# A Minibinder for an NGN Domain, Edit by Edit

The target is an NGN domain-containing protein from Chitinophagaceae.

Target sequence: MTTTFHKGWYLIYTKPRHEKKVHSRLNELQINSLLPVKKTLRTWHDRNKYIDQPLFPSYIFIYLNNMQNYYDGIDIDGSLYYVKTGKQMAQVSEMVVNNIKLITDQVDELEVSDDRFQPGRKLVIAKGALTGLSCEVVEFNNKQKLLVRVDLLKRNILIALPEDHFIAL

Starting binder: MIEILLEIYKILMEIFKETKDKKIKKEILKILFKLDKIVHQEIFDNNSIYLLPEYDKFQEQFNDIVDTVLEYDPDYQ

Here is the predicted structure of the unmutated complex.
């Protein structure tokens, strides 16, 4: 039987609120994964507490290097299945994963939006903390913003233009 | 069909919030976990990804329910 396994980034759908548990287990198995989070202020009973809230609830990015990684990924408690497009596992480009890493590491205020955006001016940031970010300049609420698309999830990440307004060529 | 599943998802979350019986809440929660998986999988399997934004709104509400349950009963799964 012929296998069509392709190395790369994929998405696991997890049981609600099991993202951190799955991510931690993947790290223990030395499988490369990304759980993007943002710090969110949560108020409950007179207390304010910052928590790391998953940017995409119930999704975790996993790099499958071999078939053992594939089976290990679905055997984790809280891991439900690999997201598919049609009959094929949905592969996520390394550029998208790297963009998400850059944004979550460097930006405190970001917005996830399911709004549709027309193609904006494409650029790669050449200087500053977001160097290497592949993005678009779009208009949102009468302000220019940087847009990073996560098309598989029908979601966009919107961030403010950097304070220095570094816009690559 | 998927739109019907989303409506059932919404209705069950509303019933969970309104019922006071803890036994009934637990049974509804079990159904909600199964329904969440089924709906999400159906959206991708049947090329109904245009429904993903609406589904995400319901999942956000369900996540709030799960947070409340875990705070009240940390051993619940």

Every structure here is a computed model, and whether an edit helps, hurts or leaves binding alone is likewise a calculation, not a laboratory measurement.

## 1. His40 to Asn, Gln41 to Arg, Ile49 to Leu

Problem: The starting binder is the first reference. What happens when His40 and Gln41 on its helix 2 become Asn and Arg, and Ile49 on helix 3 becomes Leu?

Solution: This mutant is a far poorer predicted binder, so the reference stands. There, His40 hydrogen-bonds to the target's Tyr59 and Tyr81 and also touches Tyr13. Gln41 lies on Tyr81, to which its backbone hydrogen-bonds, and Ile49 rests on Lys154. The mutant's model is too uncertain to show what replaces these contacts. Arg41 may be part of the trouble, since it puts bulk and charge beside Tyr81, but the three edits cannot be separated.

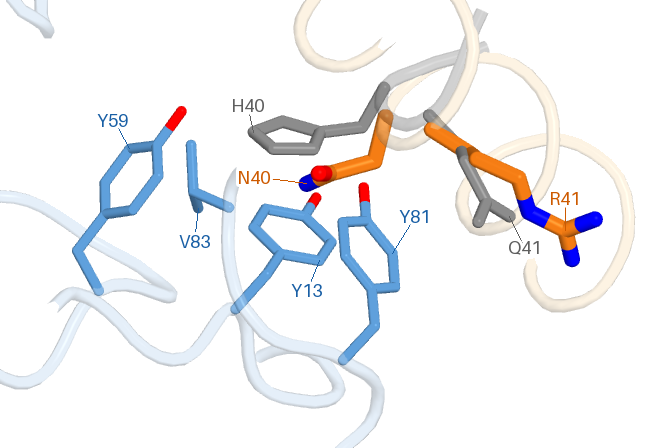
Close-up of His40 to Asn and Gln41 to Arg on the earlier design's pose, with the old side chains gray, the new ones orange, and target residues including Tyr13, Tyr59 and Tyr81 blue. Each close-up shows one of several predicted models, with close polar atoms joined by dashes; only those that persist from model to model count as bonds in the text.

## 2. Phe33 to Ile, His40 to Leu, Leu52 to Val

Problem: Can aliphatic side chains serve at three places: Ile for Phe33 and Leu for His40 on helix 2, and Val for Leu52 on helix 3?

Solution: A large predicted loss follows, and none of the edits is kept. In the reference, Phe33 covers the target's Lys15 and Pro16, His40 bonds to Tyr59 and Tyr81, and Leu52 sits on Leu153. No reliable pose exists for the mutant. A likely contributor is Leu40, which cannot hydrogen-bond through its side chain as His does. The two smaller replacements may add to the loss.

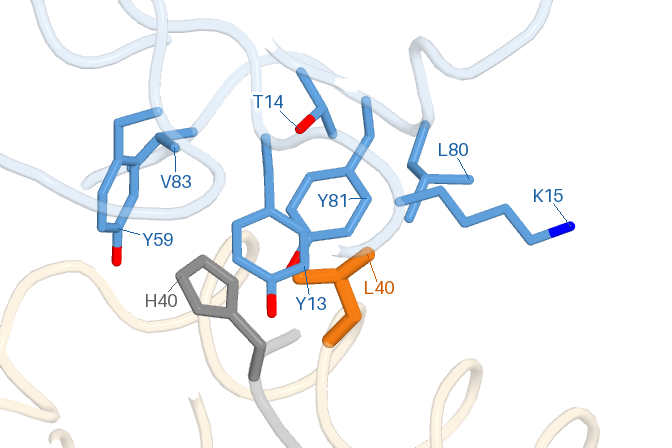
Close-up of His40 to Leu on the earlier design's pose, with target residues including Tyr13, Tyr59 and Tyr81.

## 3. Asp45 to Glu, Gln59 to His

Problem: Asp45, near the end of helix 2, has no lasting contact with the target, while Gln59 on helix 3 hydrogen-bonds to Tyr13 and Ser58. What do Glu45 and His59 change?

Solution: The mutant is a better predicted binder and becomes the reference, carrying both edits. His59 keeps both hydrogen bonds and adds contact with the target's Pro57; Glu45 now reaches Lys84. Nearby, Phe44 gains a backbone-to-backbone hydrogen bond with Gly86 and touches Leu152, and Leu52 touches Lys154. The longer acid beside a lysine and the flat ring against proline both make chemical sense, though the gain belongs to the pair.

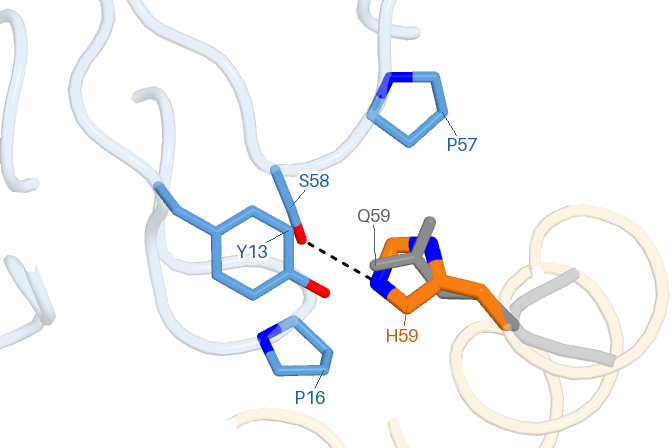
Close-up of Gln59 to His, with the target's Tyr13, Pro16, Pro57 and Ser58.

## 4. His40 to Met, Ile49 to Phe, Tyr72 to Ser

Problem: What if His40 becomes the flexible, greasy Met, while on helix 3 Ile49 becomes Phe and Tyr72 becomes Ser?

Solution: It is expected to be a much weaker binder, and the reference is unchanged. His40 there lies against the target's Tyr13 and Tyr59 and hydrogen-bonds to Tyr59 and Tyr81. Ile49 covers Lys154, and Tyr72 only grazes His45. The new contacts can't be read with confidence. Met40 is a poor substitute for a side chain that hydrogen-bonds, which probably matters more than the marginal contact at 72, but Phe49 may also contribute.

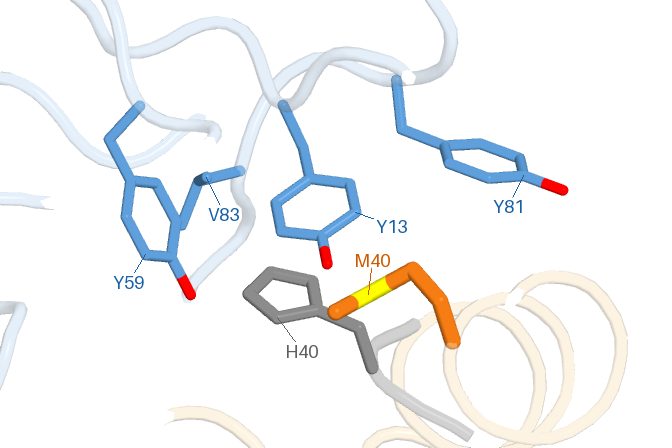
Close-up of His40 to Met, with the target's Tyr13, Tyr59, Tyr81 and Val83.

## 5. Lys37 to Ala, His40 to Phe, Asn63 to Leu

Problem: Does the interface accept Ala for Lys37 and Phe for His40 on helix 2, together with Leu for Asn63 on helix 3?

Solution: No; the predicted loss is large, and the reference carries on. Lys37 normally lies along the target's Leu80 and Tyr81, His40 bonds to Tyr59 and Tyr81, and Asn63 rests on Arg17. The mutant cannot be placed dependably. Phe40 keeps an aromatic ring but gives up the polar atoms, a plausible reason for the drop. Ala37 also removes most of a long side chain, so the blame remains shared.

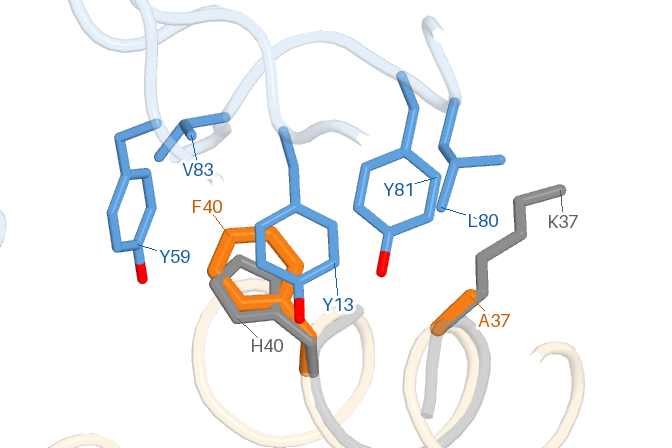
Close-up of His40 to Phe and Lys37 to Ala, with target residues including Tyr59, Leu80 and Tyr81.

## 6. Asp36 to Glu, Asp64 to Asn, Asp67 to Ala

Problem: Three acids change at once: Asp36 on helix 2 to Glu, and Asp64 and Asp67 on helix 3 to Asn and Ala. How much does the acidic character matter?

Solution: The mutant is a poorer predicted binder, so all three acids stay. In the reference, Asp36 hydrogen-bonds to the target's Tyr13, and Asp67 forms salt bridges with Arg17 and Arg42. Asp64 merely skims Arg17. The model of the mutant is not firm enough to compare. The simplest inference is that Ala67 leaves two arginines without their charged partner, though the longer Glu36 may also disturb its site.

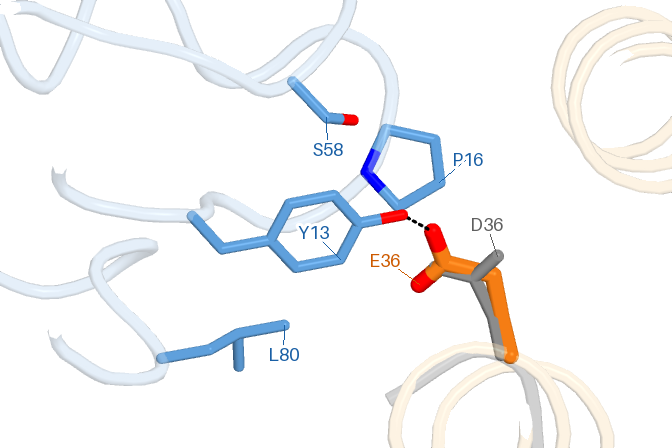
Close-up of Asp36 to Glu, with the target's Tyr13, Pro16, Ser58 and Leu80.

## 7. Thr68 to Asp, Glu71 to Leu

Problem: Towards the end of helix 3, Thr68 makes no steady contact and Glu71 meets the target's Trp44. What do Asp68 and Leu71 do?

Solution: Predicted binding is essentially unchanged, and the reference is kept. Asp68 still finds no partner. Leu71 stays against Trp44 but loses the hydrogen bond that Glu71 makes to it. Elsewhere, the backbone bond between Phe44 and Gly86 disappears, as does the one from His59 to Tyr13. Greasy contact with the tryptophan may offset part of what is lost, which would fit a level result.

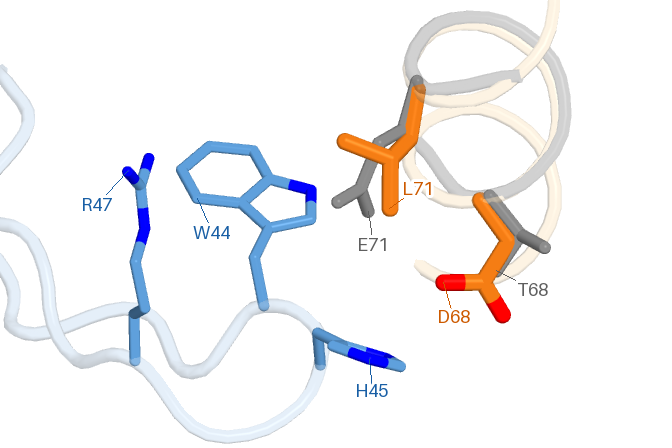
Close-up of Glu71 to Leu and Thr68 to Asp, with the target's Trp44, His45 and Arg47.

## 8. Lys37 to Ala, His40 to Ala, Phe44 to Tyr

Problem: Along helix 2, Lys37 and His40 are cut back to Ala, and Phe44 gains a hydroxyl as Tyr. Can the helix still hold its place?

Solution: This is a poorer predicted binder, and the reference remains. The original Lys37 covers the target's Leu80 and Tyr81, His40 holds Tyr59 and Tyr81 by hydrogen bonds, and Phe44 sits on Val83 and Leu152. The mutant's contacts are unresolved. Two truncations strip away much of the helix's contact surface, a reasonable explanation; the part played by Tyr44 is unknown.

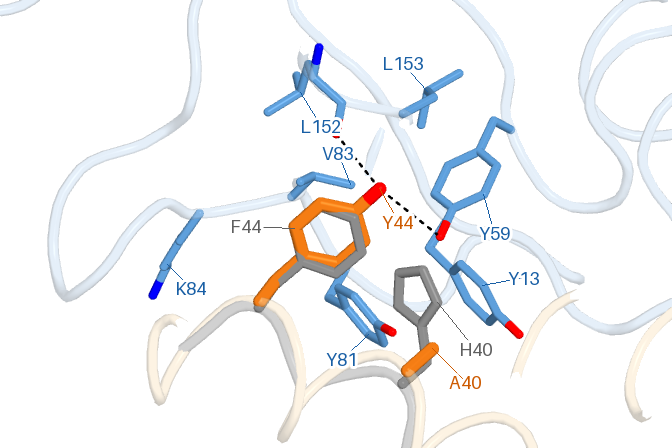
Close-up of Phe44 to Tyr and His40 to Ala, with target residues including Tyr59, Tyr81, Val83 and Leu152.

## 9. Glu45 to Tyr, Ile49 to Thr, Glu71 to Asp

Problem: How does the interface respond to Tyr for Glu45 on helix 2, and to Thr for Ile49 and Asp for Glu71 on helix 3?

Solution: The mutant is expected to bind about as well as the reference, which is retained. Tyr45 trades the target's Lys84 for Gly86, and Thr49 still covers Lys154. Asp71, one carbon shorter than Glu, loses Trp44 altogether. Pro53 gains contact with Asp114 and Asp56 with Arg155, while His59 drops its bond to Tyr13. These small exchanges seem to balance.

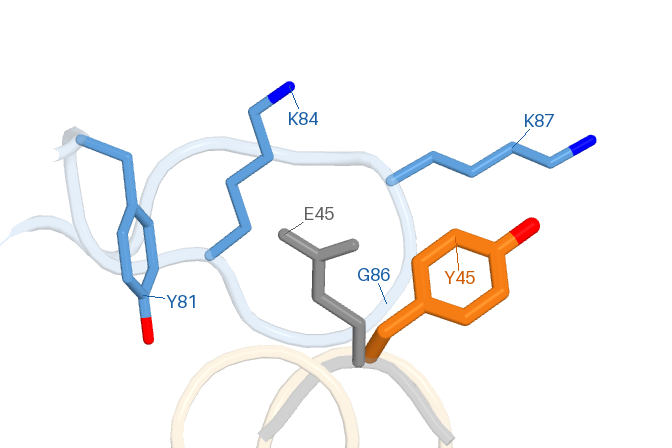
Close-up of Glu45 to Tyr, with the target's Tyr81, Lys84, Gly86 and Lys87.

## 10. His40 to Asn, Asp56 to Asn, Tyr72 to Glu

Problem: Is a neutral, polar Asn enough at position 40 on helix 2 and at position 56 on helix 3, with Glu replacing Tyr72?

Solution: There is no clear predicted gain or loss, so the reference does not change. Asn40 retains hydrogen bonds to the target's Tyr59 and Tyr81 and contact with Tyr13. Asn56 exchanges a salt bridge with Arg155 for a hydrogen bond, and Glu72 has no steady contact. The backbone of Gln77 gains a bond to Lys15, while Phe44 loses its backbone bond with Gly86. Preserved polar contacts probably explain the tolerance.

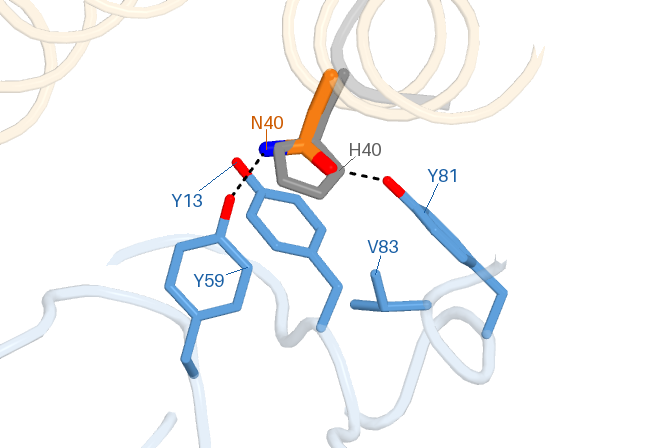
Close-up of His40 to Asn, with the target's Tyr13, Tyr59, Tyr81 and Val83.

## 11. His40 to Phe, Glu71 to Ala, Tyr72 to Arg

Problem: Phe takes the place of His40 on helix 2, while Ala and Arg replace Glu71 and Tyr72 on helix 3. Does this set work?

Solution: It is a far poorer predicted binder, and the reference holds. Before the edits, His40 bonds to the target's Tyr59 and Tyr81, Glu71 bonds to Trp44, and Tyr72 just brushes His45. Afterwards no pose can be trusted. Phe40 again lacks the polar atoms that His offers those tyrosines, the likeliest single weakness, though Ala71 gives up a bond as well.

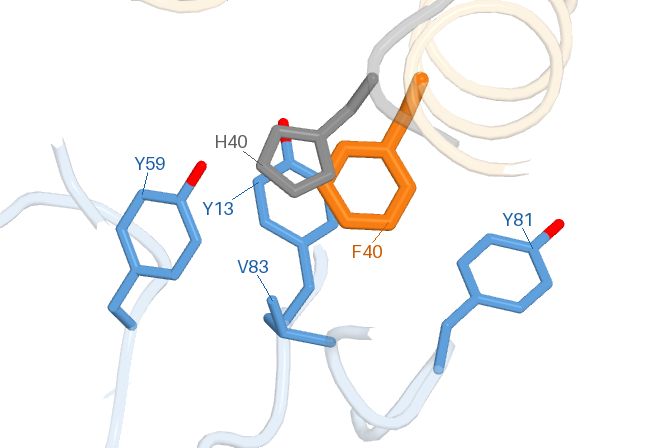
Close-up of His40 to Phe, with the target's Tyr13, Tyr59, Tyr81 and Val83.

## 12. Glu45 to Asp, Asn63 to Phe, Asp67 to Thr

Problem: Glu45 on helix 2 returns to Asp, while Asn63 and Asp67 on helix 3, both beside the target's Arg17, become Phe and Thr. What is the effect?

Solution: A large predicted loss; the reference keeps its own residues. Its Glu45 touches Lys84, Asn63 rests on Arg17, and Asp67 pairs with Arg17 and Arg42. The mutant yields no dependable contacts. Thr67 has no charge with which to answer two arginines, and this may weigh heavily, but the bulky Phe63 changes the same neighborhood.

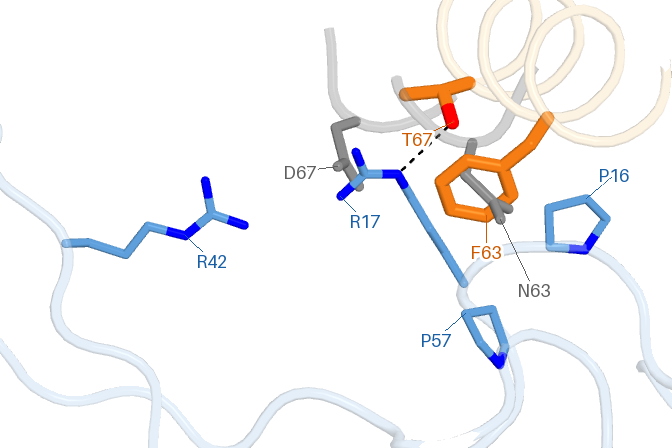
Close-up of Asn63 to Phe and Asp67 to Thr, with the target's Pro16, Arg17, Arg42 and Pro57.

## 13. Tyr55 to His, Leu70 to Met, Tyr72 to Lys

Problem: On helix 3, Tyr55 hydrogen-bonds to the target's Tyr13, whereas Leu70 and Tyr72 lie at the margins. What do His55, Met70 and Lys72 bring?

Solution: The predicted gain is large, and all three edits enter the new reference. The contacts do not explain it. His55 loses the bond and only grazes Tyr13, Met70 brushes Arg17 much as Leu70 does, and Lys72 has no steady partner. Asp36 gains contact with Tyr13, but Leu52 loses Lys154. The benefit may lie in something a contact list misses, and no single edit can claim it.

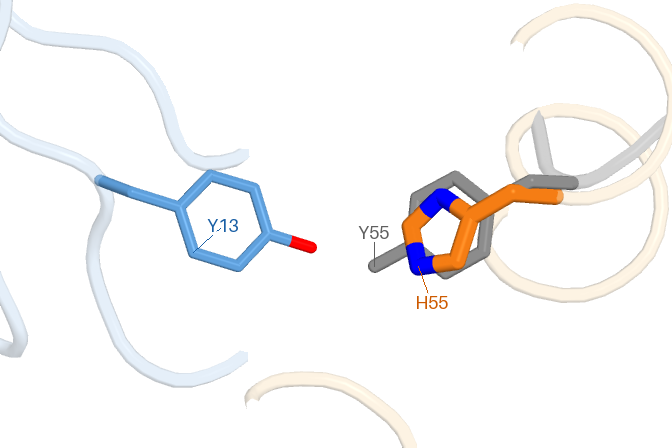
Close-up of Tyr55 to His, with the target's Tyr13.

## 14. Phe44 to His, Asp56 to Glu, Val66 to Arg

Problem: Phe44 on helix 2 becomes His, and on helix 3 Asp56 becomes Glu and Val66 becomes Arg. Does the improved reference absorb this?

Solution: The mutant is expected to be a far weaker binder, so nothing is adopted. In the reference, Phe44 sits on the target's Val83 and Leu152, Asp56 pairs with Arg155, and Val66 lies on Arg17. No replacement contacts can be read. Arg66 brings positive charge towards an arginine, and His44 is more polar than the greasy surface it faces; either could hurt.

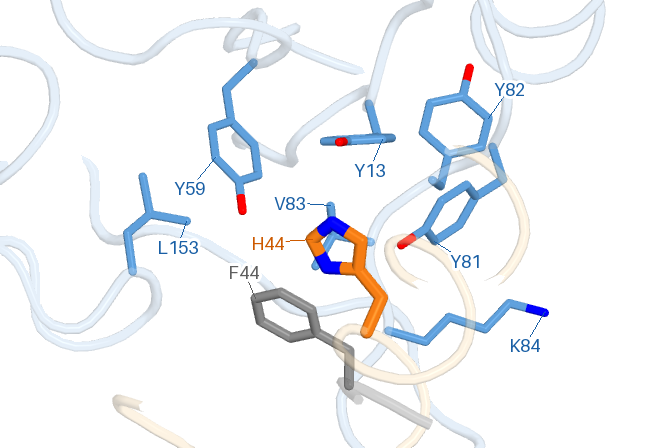
Close-up of Phe44 to His on the earlier design's pose, with target residues including Tyr81, Val83, Lys84 and Leu153.

## 15. Lys37 to Glu, Asp67 to Glu

Problem: Lys37 on helix 2 reverses its charge as Glu, and Asp67 on helix 3 lengthens to Glu. Are the contacts, and the binding, preserved?

Solution: This is a poorer predicted binder even though its contacts survive, and the reference stays. Glu37 still lies on the target's Leu80 and Tyr81, Glu67 still forms salt bridges with Arg17 and Arg42, and His40 even gains contact with Tyr81. The contact list therefore gives no reason for the loss. Reversed charge at 37 is one candidate, but the pair is not separated.

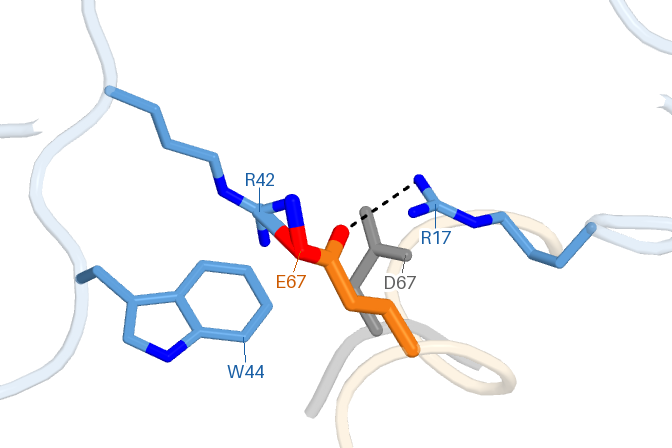
Close-up of Asp67 to Glu, with the target's Arg17, Arg42 and Trp44.

## 16. His40 to Tyr, Asp56 to Arg

Problem: Tyr at position 40 on helix 2 offers both a ring and a hydroxyl, while Arg at position 56 on helix 3 reverses a charge. Do they suit the target?

Solution: The predicted loss is large, and both edits are dropped. The reference uses His40 to bond with Tyr59 and Tyr81, and Asp56 to pair with Arg155. The mutant's pose is unreliable. Arg56 would set positive charge against positive charge, a clear reason for concern. Tyr40 is also larger than His and may not fit, despite its polar group.

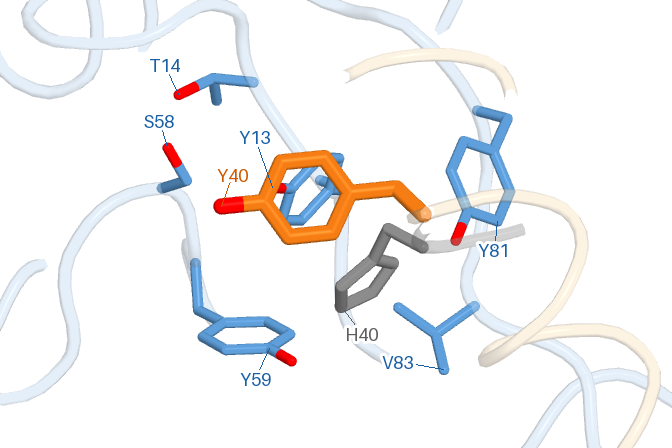
Close-up of His40 to Tyr on the earlier design's pose, with target residues including Tyr13, Tyr59 and Tyr81.

## 17. Ile49 to Leu, Asn63 to Ala

Problem: Two modest edits on helix 3 turn Ile49 into Leu and Asn63 into Ala. Do they matter?

Solution: Hardly, by prediction: binding is about level, and the reference is not replaced. Leu49 still covers the target's Lys154, and Ala63 still touches Arg17. Asp64 gains a salt bridge with Arg17 and His59 touches Ser58, while Phe44 loses Leu152, Leu52 loses Leu153 and Asp67 loses its packing on Arg42. Similar greasy character at 49 and a small residue at 63 probably keep the change mild.

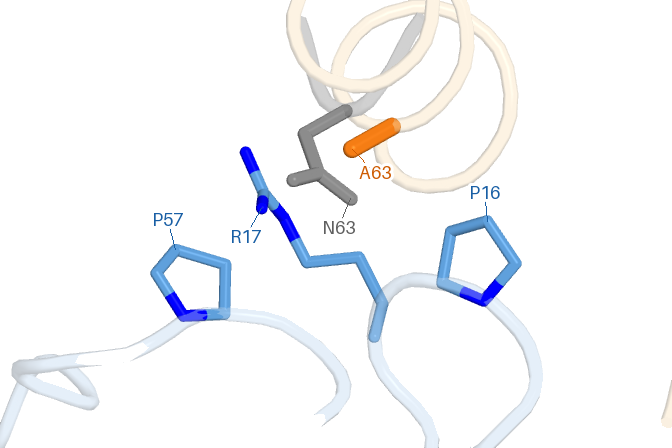
Close-up of Asn63 to Ala, with the target's Pro16, Arg17 and Pro57.

## The best design and what this target wants

The best design is the reference from the thirteenth mutant, a far better predicted binder than the start. It carries Asp45 to Glu, Gln59 to His, Tyr55 to His, Leu70 to Met and Tyr72 to Lys.

Final binder: MIEILLEIYKILMEIFKETKDKKIKKEILKILFKLDKIVHQEIFENNSIYLLPEHDKFHEQFNDIVDTVMEKDPDYQ

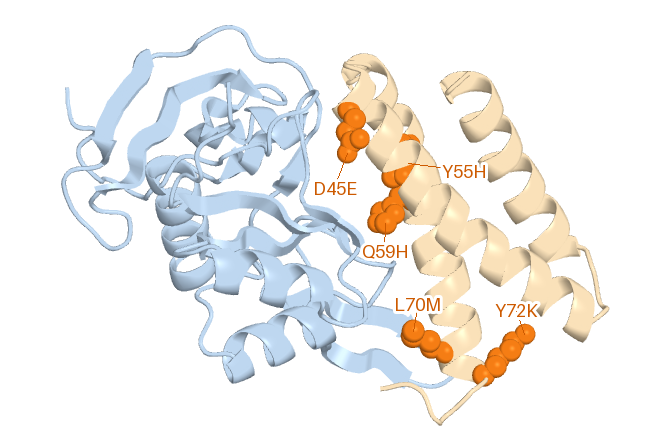
The whole final complex, with the target pale blue, the binder pale orange, and the side chains that differ from the start as orange spheres.

The predictions favor a polar, hydrogen-bonding side chain at position 40, facing the target's Tyr59 and Tyr81. His is the safest choice; Asn is tolerated in one combination but not another. Ala, Leu, Met, Phe and Tyr appear only in losing mutants, always with other edits.

Acids suit the target's arginines: Asp67 faces Arg17 and Arg42, and Asp56 faces Arg155. Asn56 passes once, but Ala, Thr and Glu at 67, and Glu and Arg at 56, all occur in losing sets. Asp36, beside Tyr13, is also best kept.

Greasy contact matters at Phe44, over Val83 and Leu152, and probably at Phe33 and Leu52. Lys37 is worth keeping along Leu80 and Tyr81, since Ala and Glu there accompany losses. His59 adds contact with Pro57 in a winning pair.

Some positions look forgiving. Position 49 accepts Leu or Thr in level mutants, position 63 accepts Ala, and Glu71 can become Leu or Asp. Bulky Leu or Phe at 63 is less promising, as is positive charge near Arg17 or Arg155. The helpful trio at 55, 70 and 72 is best kept together, because its benefit is neither separated nor explained.